The starting design is a 66-residue minibinder that lays its first helix against a DUF1971 domain-containing protein from Sphingorhabdus profundilacus. Every statement about binding here is inferred from computed structures, and nothing has been measured.

Target sequence: MSCAVWRDYGHIPSDDFLMSHVQGYTLPVNAACYRTLGPWNTDEIPTGLKGQHQLKAGSWAVIKILSGKIDFVWDDESAKPAITLEARMELTVPPLVLHHLVPDGPVAMTLSFYREGQTV

Starting binder sequence: QLKLNASIELEGATPGEIQQALSDFELKMFAGGPDTQKEADRIRRKFKRDLRKTYKNVKLDYSAEF

This is the structural model for those sequences.
Amino acid sequence: MSCAVWRDYGHIPSDDFLMSHVQGYTLPVNAACYRTLGPWNTDEIPTGLKGQHQLKAGSWAVIKILSGKIDFVWDDESAKPAITLEARMELTVPPLVLHHLVPDGPVAMTLSFYREGQTV
Amino acid sequence: QLKLNASIELEGATPGEIQQALSDFELKMFAGGPDTQKEADRIRRKFKRDLRKTYKNVKLDYSAEF
């Protein structure tokens, strides 16, 4: 299944219209999705997301919160504040920047990966 | 696009622990974004090595399409 196919619950083609984008990083104009993981409920969130981690050079991620909330922490020296991500919020994560998630009650979320410089 | 199928066997693990390990492997594979079988194999070898720090007998098989 191609990452270019939209990923919504049910048959709705896109929920971009309904999402609030957290101020900060934005995807490069030429980035293309190569995988979407999830949706995960709270108990399904991979443990690796809760420890400090980063994306390979050239790879970006978008976190989307479908319900509930989860805290997001920038671990690098960028001086970016911690963020509570709530339902209908999305956050873009750049390559090579350490970060982690901190569970804060029930949540449902997806994680989409994008590669710079891919063209079709 | 990377397409991944994987299976994990962990001696002594609960079903929930196995599902978590599988999800973590998917995470590592896609966050690493390998473009070749060689890169994917490197990620798999490291992940299996890390699992063996916790679990005695680890079997991790996968297939990937690029």
């Amino acid at each position: 299944m191609s990452c270019a196919v939209w990923r919504d619950y049910g048959h709705i083609p896109s929920d971009d219209f309904l999402m609030s984008h957290v101020q900060g990083y934005t995807l490069p104009v030429n980035a293309a999705c190569y995988r979407t993981l999830g949706p995960w409920n709270t108990d399904e969130i991979p443990t690796g997301l809760k420890g400090q981690h980063q994306l390979k050079a050239g790879s970006w991620a978008v976190i989307k919160i479908l319900s509930g909330k989860i805290d997001f922490v920038w671990d690098d020296e960028s001086a970016k504040p911690a963020i509570t991500l709530e339902a209908r919020m999305e956050l873009t994560v750049p390559p090579l920047v350490l970060h982690h998630l901190v569970p804060d009650g029930p949540v449902a979320m997806t994680l989409s990966f994008y590669r710079e410089g891919q063209t079709v | 696009q990377l397409k991944l199928n994987a299976s994990i066997e962990l001696e002594g693990a609960t079903p929930g622990e196995i599902q978590q390990a599988l999800s973590d492997f998917e995470l590592k594979m896609f966050a690493g974004g390998p473009d070749t079988q060689k890169e994917a194999d490197r990620i798999r070898r490291k992940f299996k090595r890390d699992l063996r720090k916790t679990y005695k007998n680890v079997k991790l098989d996968y297939s990937a399409e690029f």

Along that helix, the binder's Q20 hydrogen-bonds to the target's D43, I45 and T47, while D24 hydrogen-bonds to the backbone of target T47 and G48. Binder L27 rests against target G48 and L49, and F30 lies among the target's Y34, R35, L37 and F113. Binder A31 touches target F113 and shares a backbone hydrogen bond with target K56. Beyond the helix, the binder's D35 and E39 form salt bridges with target R115 and K56, respectively.

Each mutant is built on the baseline, meaning the best design so far, and compared with it. Replacements are always in the binder, and target residues are identified as such.

If F30Q were made, would predicted binding suffer? Yes, it would. F30 sets its ring against target Y34, R35, L37 and F113, and its backbone hydrogen-bonds to Y34. With glutamine, the binder cannot be placed reliably. A flexible polar side chain is probably a poor substitute for a ring on this largely nonpolar patch.

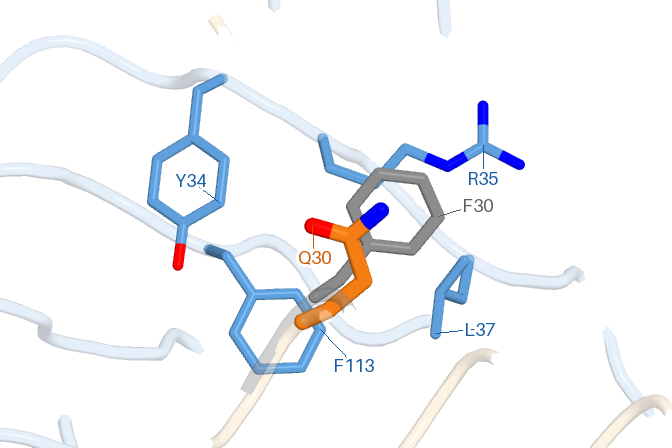
F30Q beside target Y34, R35, L37 and F113, with the old side chain gray, the new one orange and target residues blue. Throughout, dashed lines are the polar contacts of just the one model drawn; the discussion ignores those that don't recur across predictions.

Does G32H favour or disfavour binding in the model? It does neither. G32, at the end of the first helix, only grazes target K56, and histidine does the same. There seems to be room for a side chain here, but histidine gains nothing from it. The baseline is unchanged.

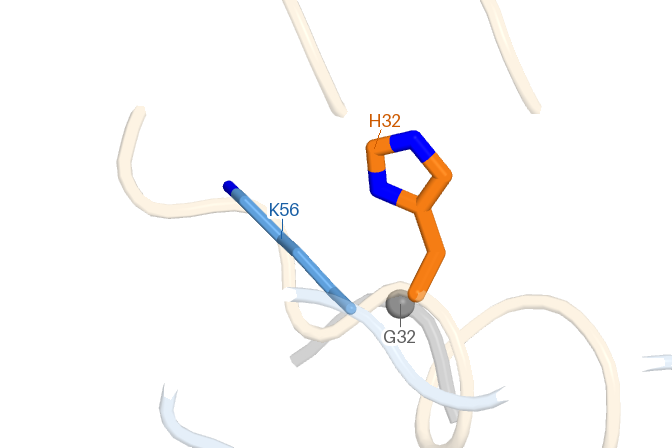
G32H with target K56.

What is the expected binding outcome of K38E? Probably little change. Position 38, in the second helix, has no lasting contact with the target as either lysine or glutamate, which likely explains why reversing its charge matters so little. K38 stays.

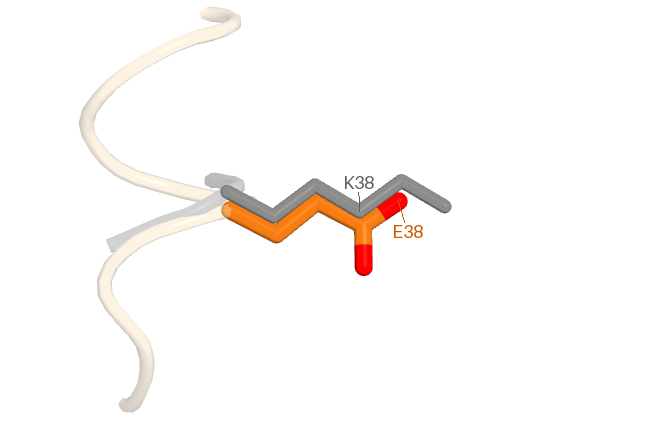
K38E, with no target residue near enough to be drawn.

Is the mutant carrying Q20I and F30D predicted to bind more tightly or more loosely than the baseline? More loosely. Isoleucine cannot make the side-chain hydrogen bonds of Q20, and aspartate brings a charge to the nonpolar site of F30. The model finds no dependable position for the binder, and either replacement could be responsible.

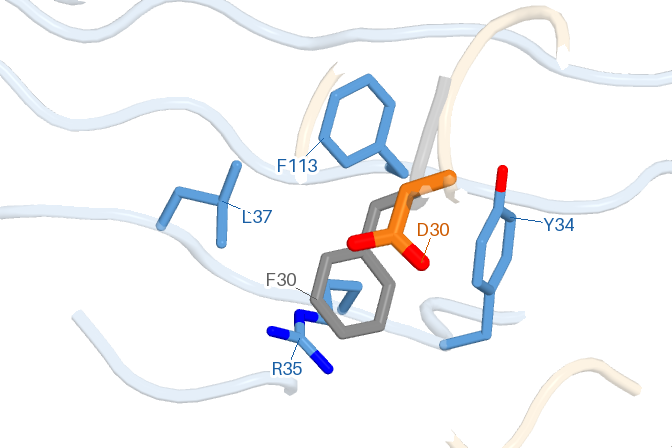
F30D with target Y34, R35, L37 and F113.

Would A31V hurt predicted binding? Yes, it would. Alanine touches target F113 and holds its backbone close to target K56, whereas the valine mutant has no trustworthy placement. Valine branches right beside the backbone, which suits helices poorly and may crowd this close approach.

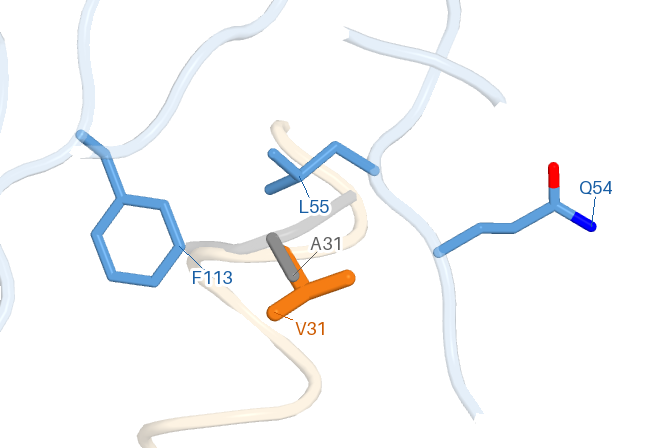
A31V with target Q54, L55 and F113.

Does the model count A31M for or against binding? It favours binding. Methionine keeps alanine's contact with target F113 and the backbone bond to K56, and also reaches the target's H53, Q54 and L55. Taken with the valine result, this suggests a pocket that a long, unbranched side chain can enter but a short, branched one cannot use. A31M joins the baseline.

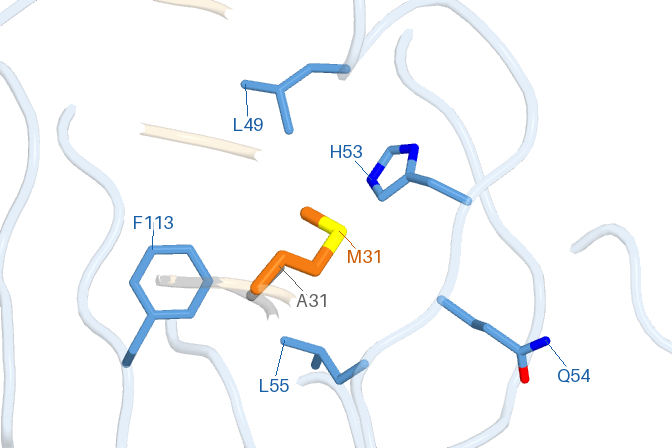
A31M with target L49, H53, Q54, L55 and F113.

What should we expect from Q20R together with F30I? Probably much weaker binding. Of glutamine's hydrogen bonds, arginine keeps only the one to the backbone of target D43. Isoleucine still meets target R35, L37 and F113 but loses Y34. The binder's M31 and D35 also lose their links to target K56. New contacts, from binder L4 to target R35 and binder S23 to target W40, evidently do not compensate.

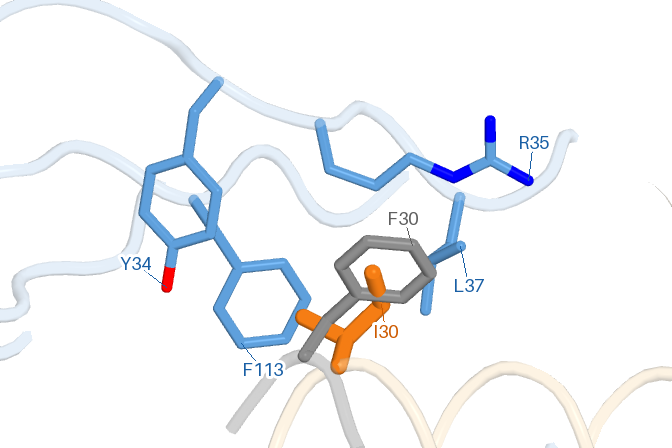
F30I with target Y34, R35, L37 and F113.

With F30I and P34F, is the modelled binding tighter or looser? Much looser. Isoleucine again loses target Y34, and the loop proline's faint contact with target K56 disappears with phenylalanine. Binder D24 gains a hydrogen bond to target T47, but Q20 loses its bonds to the backbone of target D43 and T47, and M31 leaves target Q54. Both F30I mutants fare badly, which casts suspicion on isoleucine without isolating its effect.

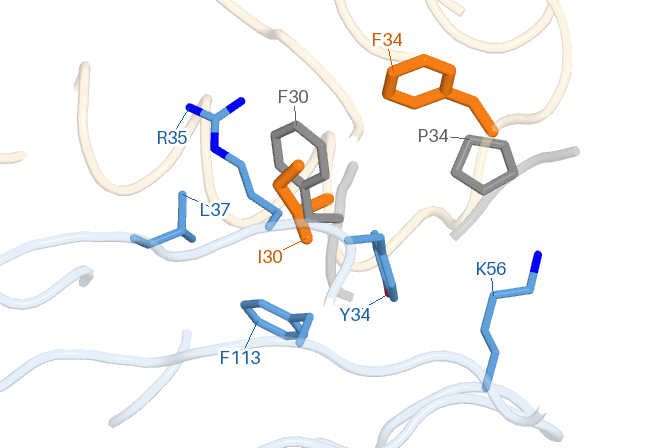
F30I and P34F with target Y34, R35, L37, K56 and F113.

If D24W and F30W were made together, would computed binding suffer? Yes, severely. D24 loses its means of accepting hydrogen bonds from the backbone of target T47 and G48, and the ring of F30 gives way to a larger one. No convincing arrangement of the complex emerges, so crowding at either site is only a guess.

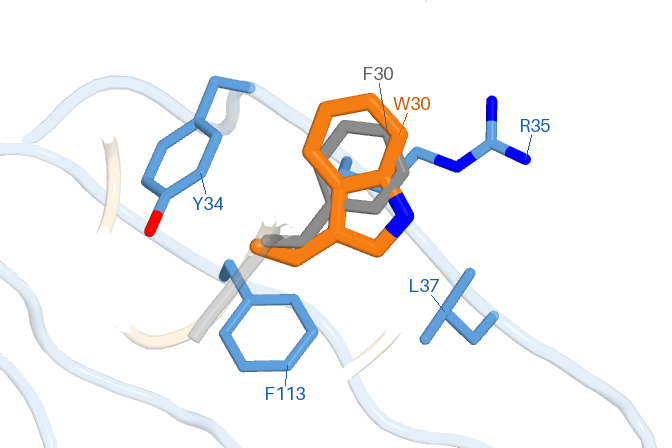
F30W with target Y34, R35, L37 and F113.

Is S23N expected to favour or disfavour binding? It favours binding. Serine simply rests against target P46, while the longer asparagine hydrogen-bonds to the backbone of target E44. That bond plausibly helps secure this end of the helix, although binder Q20 loses a hydrogen bond to target T47 and M31 loses its backbone bond to target K56. The baseline now carries A31M and S23N.

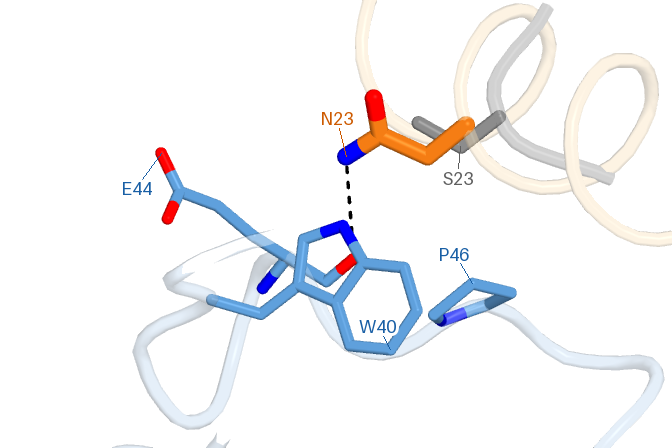
S23N with target W40, E44 and P46.

What is the predicted outcome of D24Y? Probably diminished binding. Aspartate sits against target P46 and T47 and hydrogen-bonds to the backbone of T47 and G48. Tyrosine touches P46 and G48 but makes no such bonds. Backbone NH groups near the start of a helix are good partners for a carboxylate, and a ring apparently cannot make up for losing them.

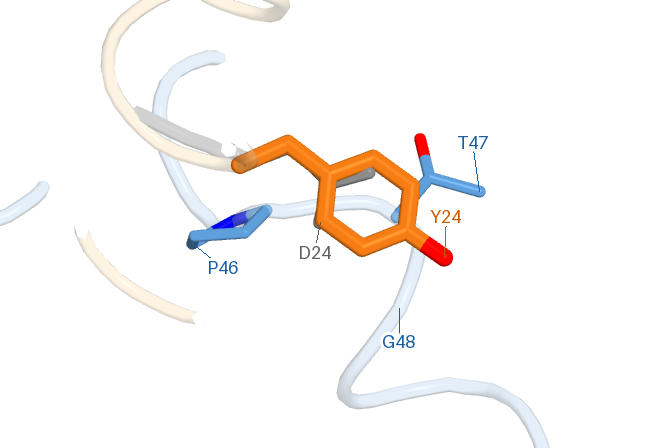
D24Y with target P46, T47 and G48.

Would the E26W mutant be expected to bind more tightly or more loosely? More loosely. In the baseline, E26 on the first helix forms a salt bridge with target R35 and touches target L37. Tryptophan merely leans on R35. The cost could come from the lost contacts or from fitting in so bulky a ring.

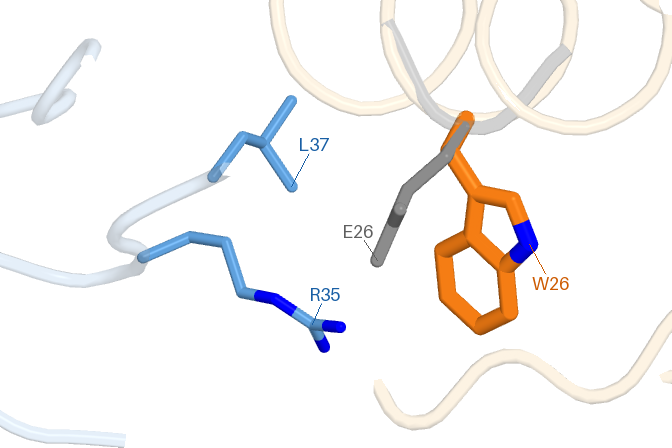
E26W with target R35 and L37.

Would predicted binding suffer from L2Q plus F30L? Yes, it would. L2, in the opening loop, has no regular target contact, and glutamine only brushes target R35. Leucine at 30 keeps target R35, L37 and F113 but, like isoleucine, loses Y34. Binder Q20 loses bonds to the backbone of target D43 and T47, and a backbone bond to target K56 shifts from binder G33 to G32. Position 30 is the likelier cause, though it is not changed alone.

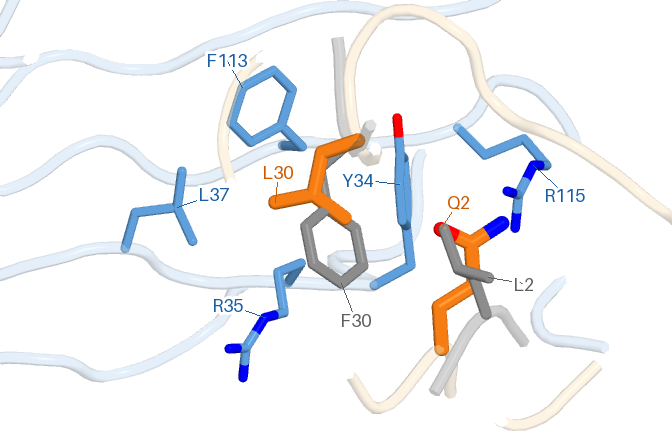
F30L and L2Q with target Y34, R35, L37, F113 and R115.

Does D24V help or hinder binding in the model? It hinders binding. Valine retains only the contact with target P46, giving up aspartate's hydrogen bonds to T47 and G48. Since a small nonpolar residue and a large aromatic one both fall short, the polar interaction probably matters more than size.

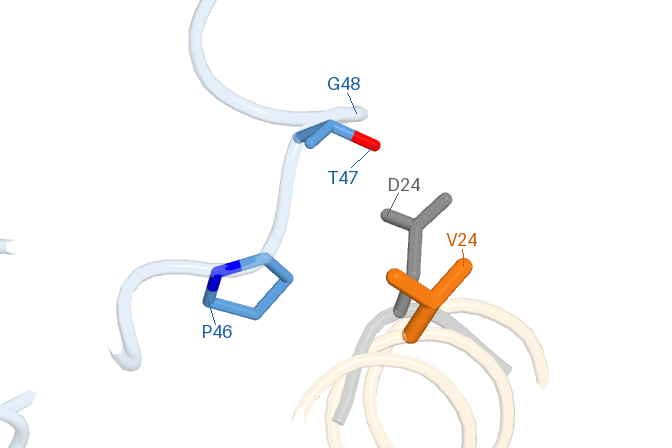
D24V with target P46, T47 and G48.

What is expected of D24F combined with L27V? Probably weaker binding. Phenylalanine covers target P46, G48 and L49 without aspartate's hydrogen bonds. L27 touches those same residues in the baseline, but valine meets target L37 and W40 instead. Binder N23 picks up target P46 and M31 regains its backbone bond to target K56, to no net benefit. The result fits the other replacements of D24, leaving the effect of L27V uncertain.

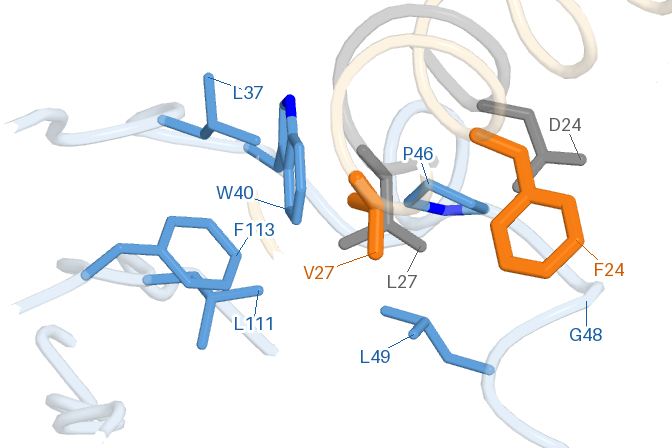
L27V and D24F with target L37, W40, P46, G48, L49, L111 and F113.

Do L2D and F30L together tighten or loosen predicted binding? They loosen it. Aspartate at the otherwise uninvolved position 2 only skims target R35, and leucine again misses target Y34. Binder N23 gains contact with target W40 and P46, but Q20 loses bonds to the backbone of target D43 and T47, and M31 slips from target H53. A similar result with different residues at position 2 points toward F30L.

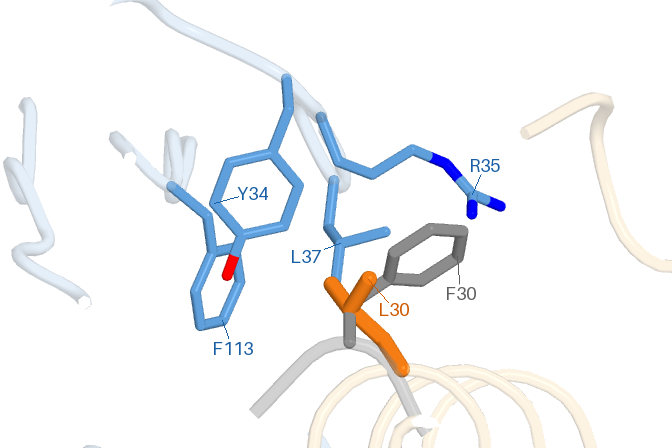
F30L with target Y34, R35, L37 and F113.

If G32Q and G33L were made, would modelled binding suffer? No, it would improve. Glutamine at 32, like glycine, hardly reaches target K56. Leucine at 33, in the loop after the first helix, keeps glycine's backbone bond to K56 and adds side-chain contact with target Y34, K56 and R115. Lysine and arginine have long hydrocarbon stems that a leucine can lie against, which may outweigh the loss of binder D35's salt bridge to K56. The contacts point to G33L, but it is not tested alone, and both replacements enter the baseline.

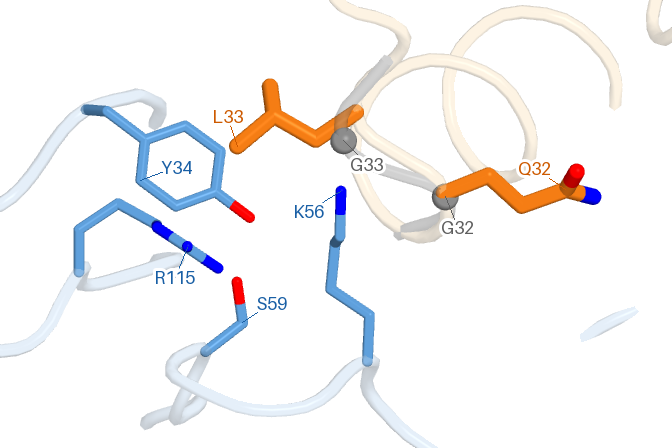
G33L and G32Q with target Y34, K56, S59 and R115.

Does E26K with K28R favour or disfavour predicted binding? It does neither. Lysine at 26 gives up the salt bridge to target R35 and keeps only a slight touch on target L37. Arginine at 28, also on the first helix, loses lysine's marginal contact with target G48. Binder D35 recovers its salt bridge with target K56, which may offset these losses. The E26 salt bridge thus looks dispensable here, and its loss may not be the whole explanation for E26W. The baseline stays as it is.

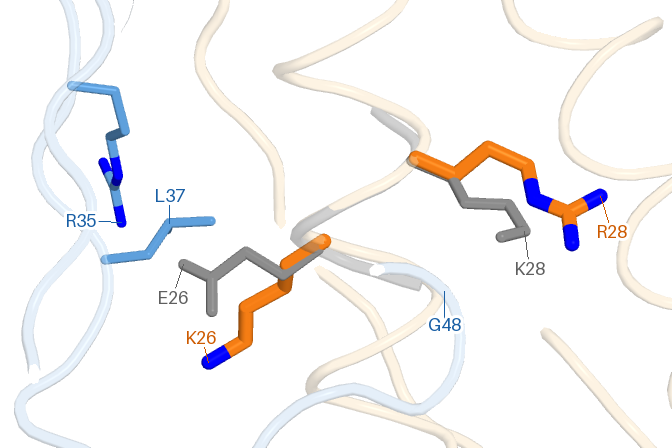
E26K and K28R with target R35, L37 and G48.

The best design overall carries S23N, A31M, G32Q and G33L. It is predicted to bind far better than the starting design, and its interface is modelled with confidence.

Final binder sequence: QLKLNASIELEGATPGEIQQALNDFELKMFMQLPDTQKEADRIRRKFKRDLRKTYKNVKLDYSAEF

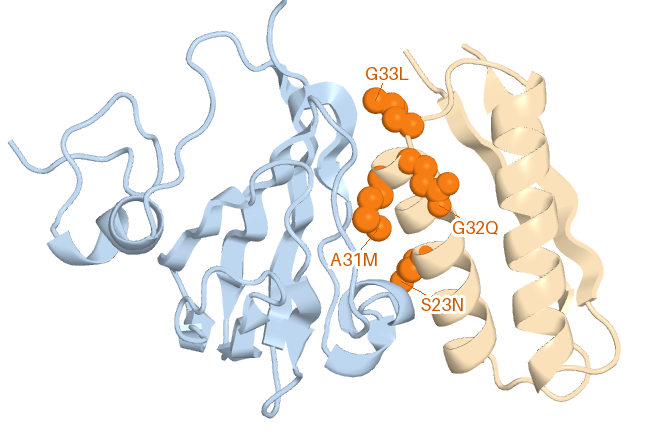
The final complex, with the target pale blue, the binder pale orange and the side chains that differ from the start as orange spheres.

For this target, the predictions favour a helix that is polar at one end of its contact face and nonpolar at the other. At the polar end, binder Q20, N23 and D24 hydrogen-bond to the target's stretch from D43 to G48, mostly through its backbone. Glutamate at 26 pairs with target R35, though that charge appears negotiable. The nonpolar part calls for leucine at 27 against target L37, P46, G48 and L49, phenylalanine at 30 against target Y34, R35 and F113, and methionine at 31 reaching target H53, Q54, L55 and F113. Leucine at 33, introduced alongside glutamine at 32, extends the interface to target K56 and R115.

The predictions argue against nonpolar or aromatic residues at 24, tryptophan at 26 and valine at 31. They also argue for leaving F30 alone, since every mutant that replaces it fares worse, although most carry another replacement too. Histidine at 32 and a charge reversal at 38, both with little or no target contact, make no appreciable difference to predicted binding.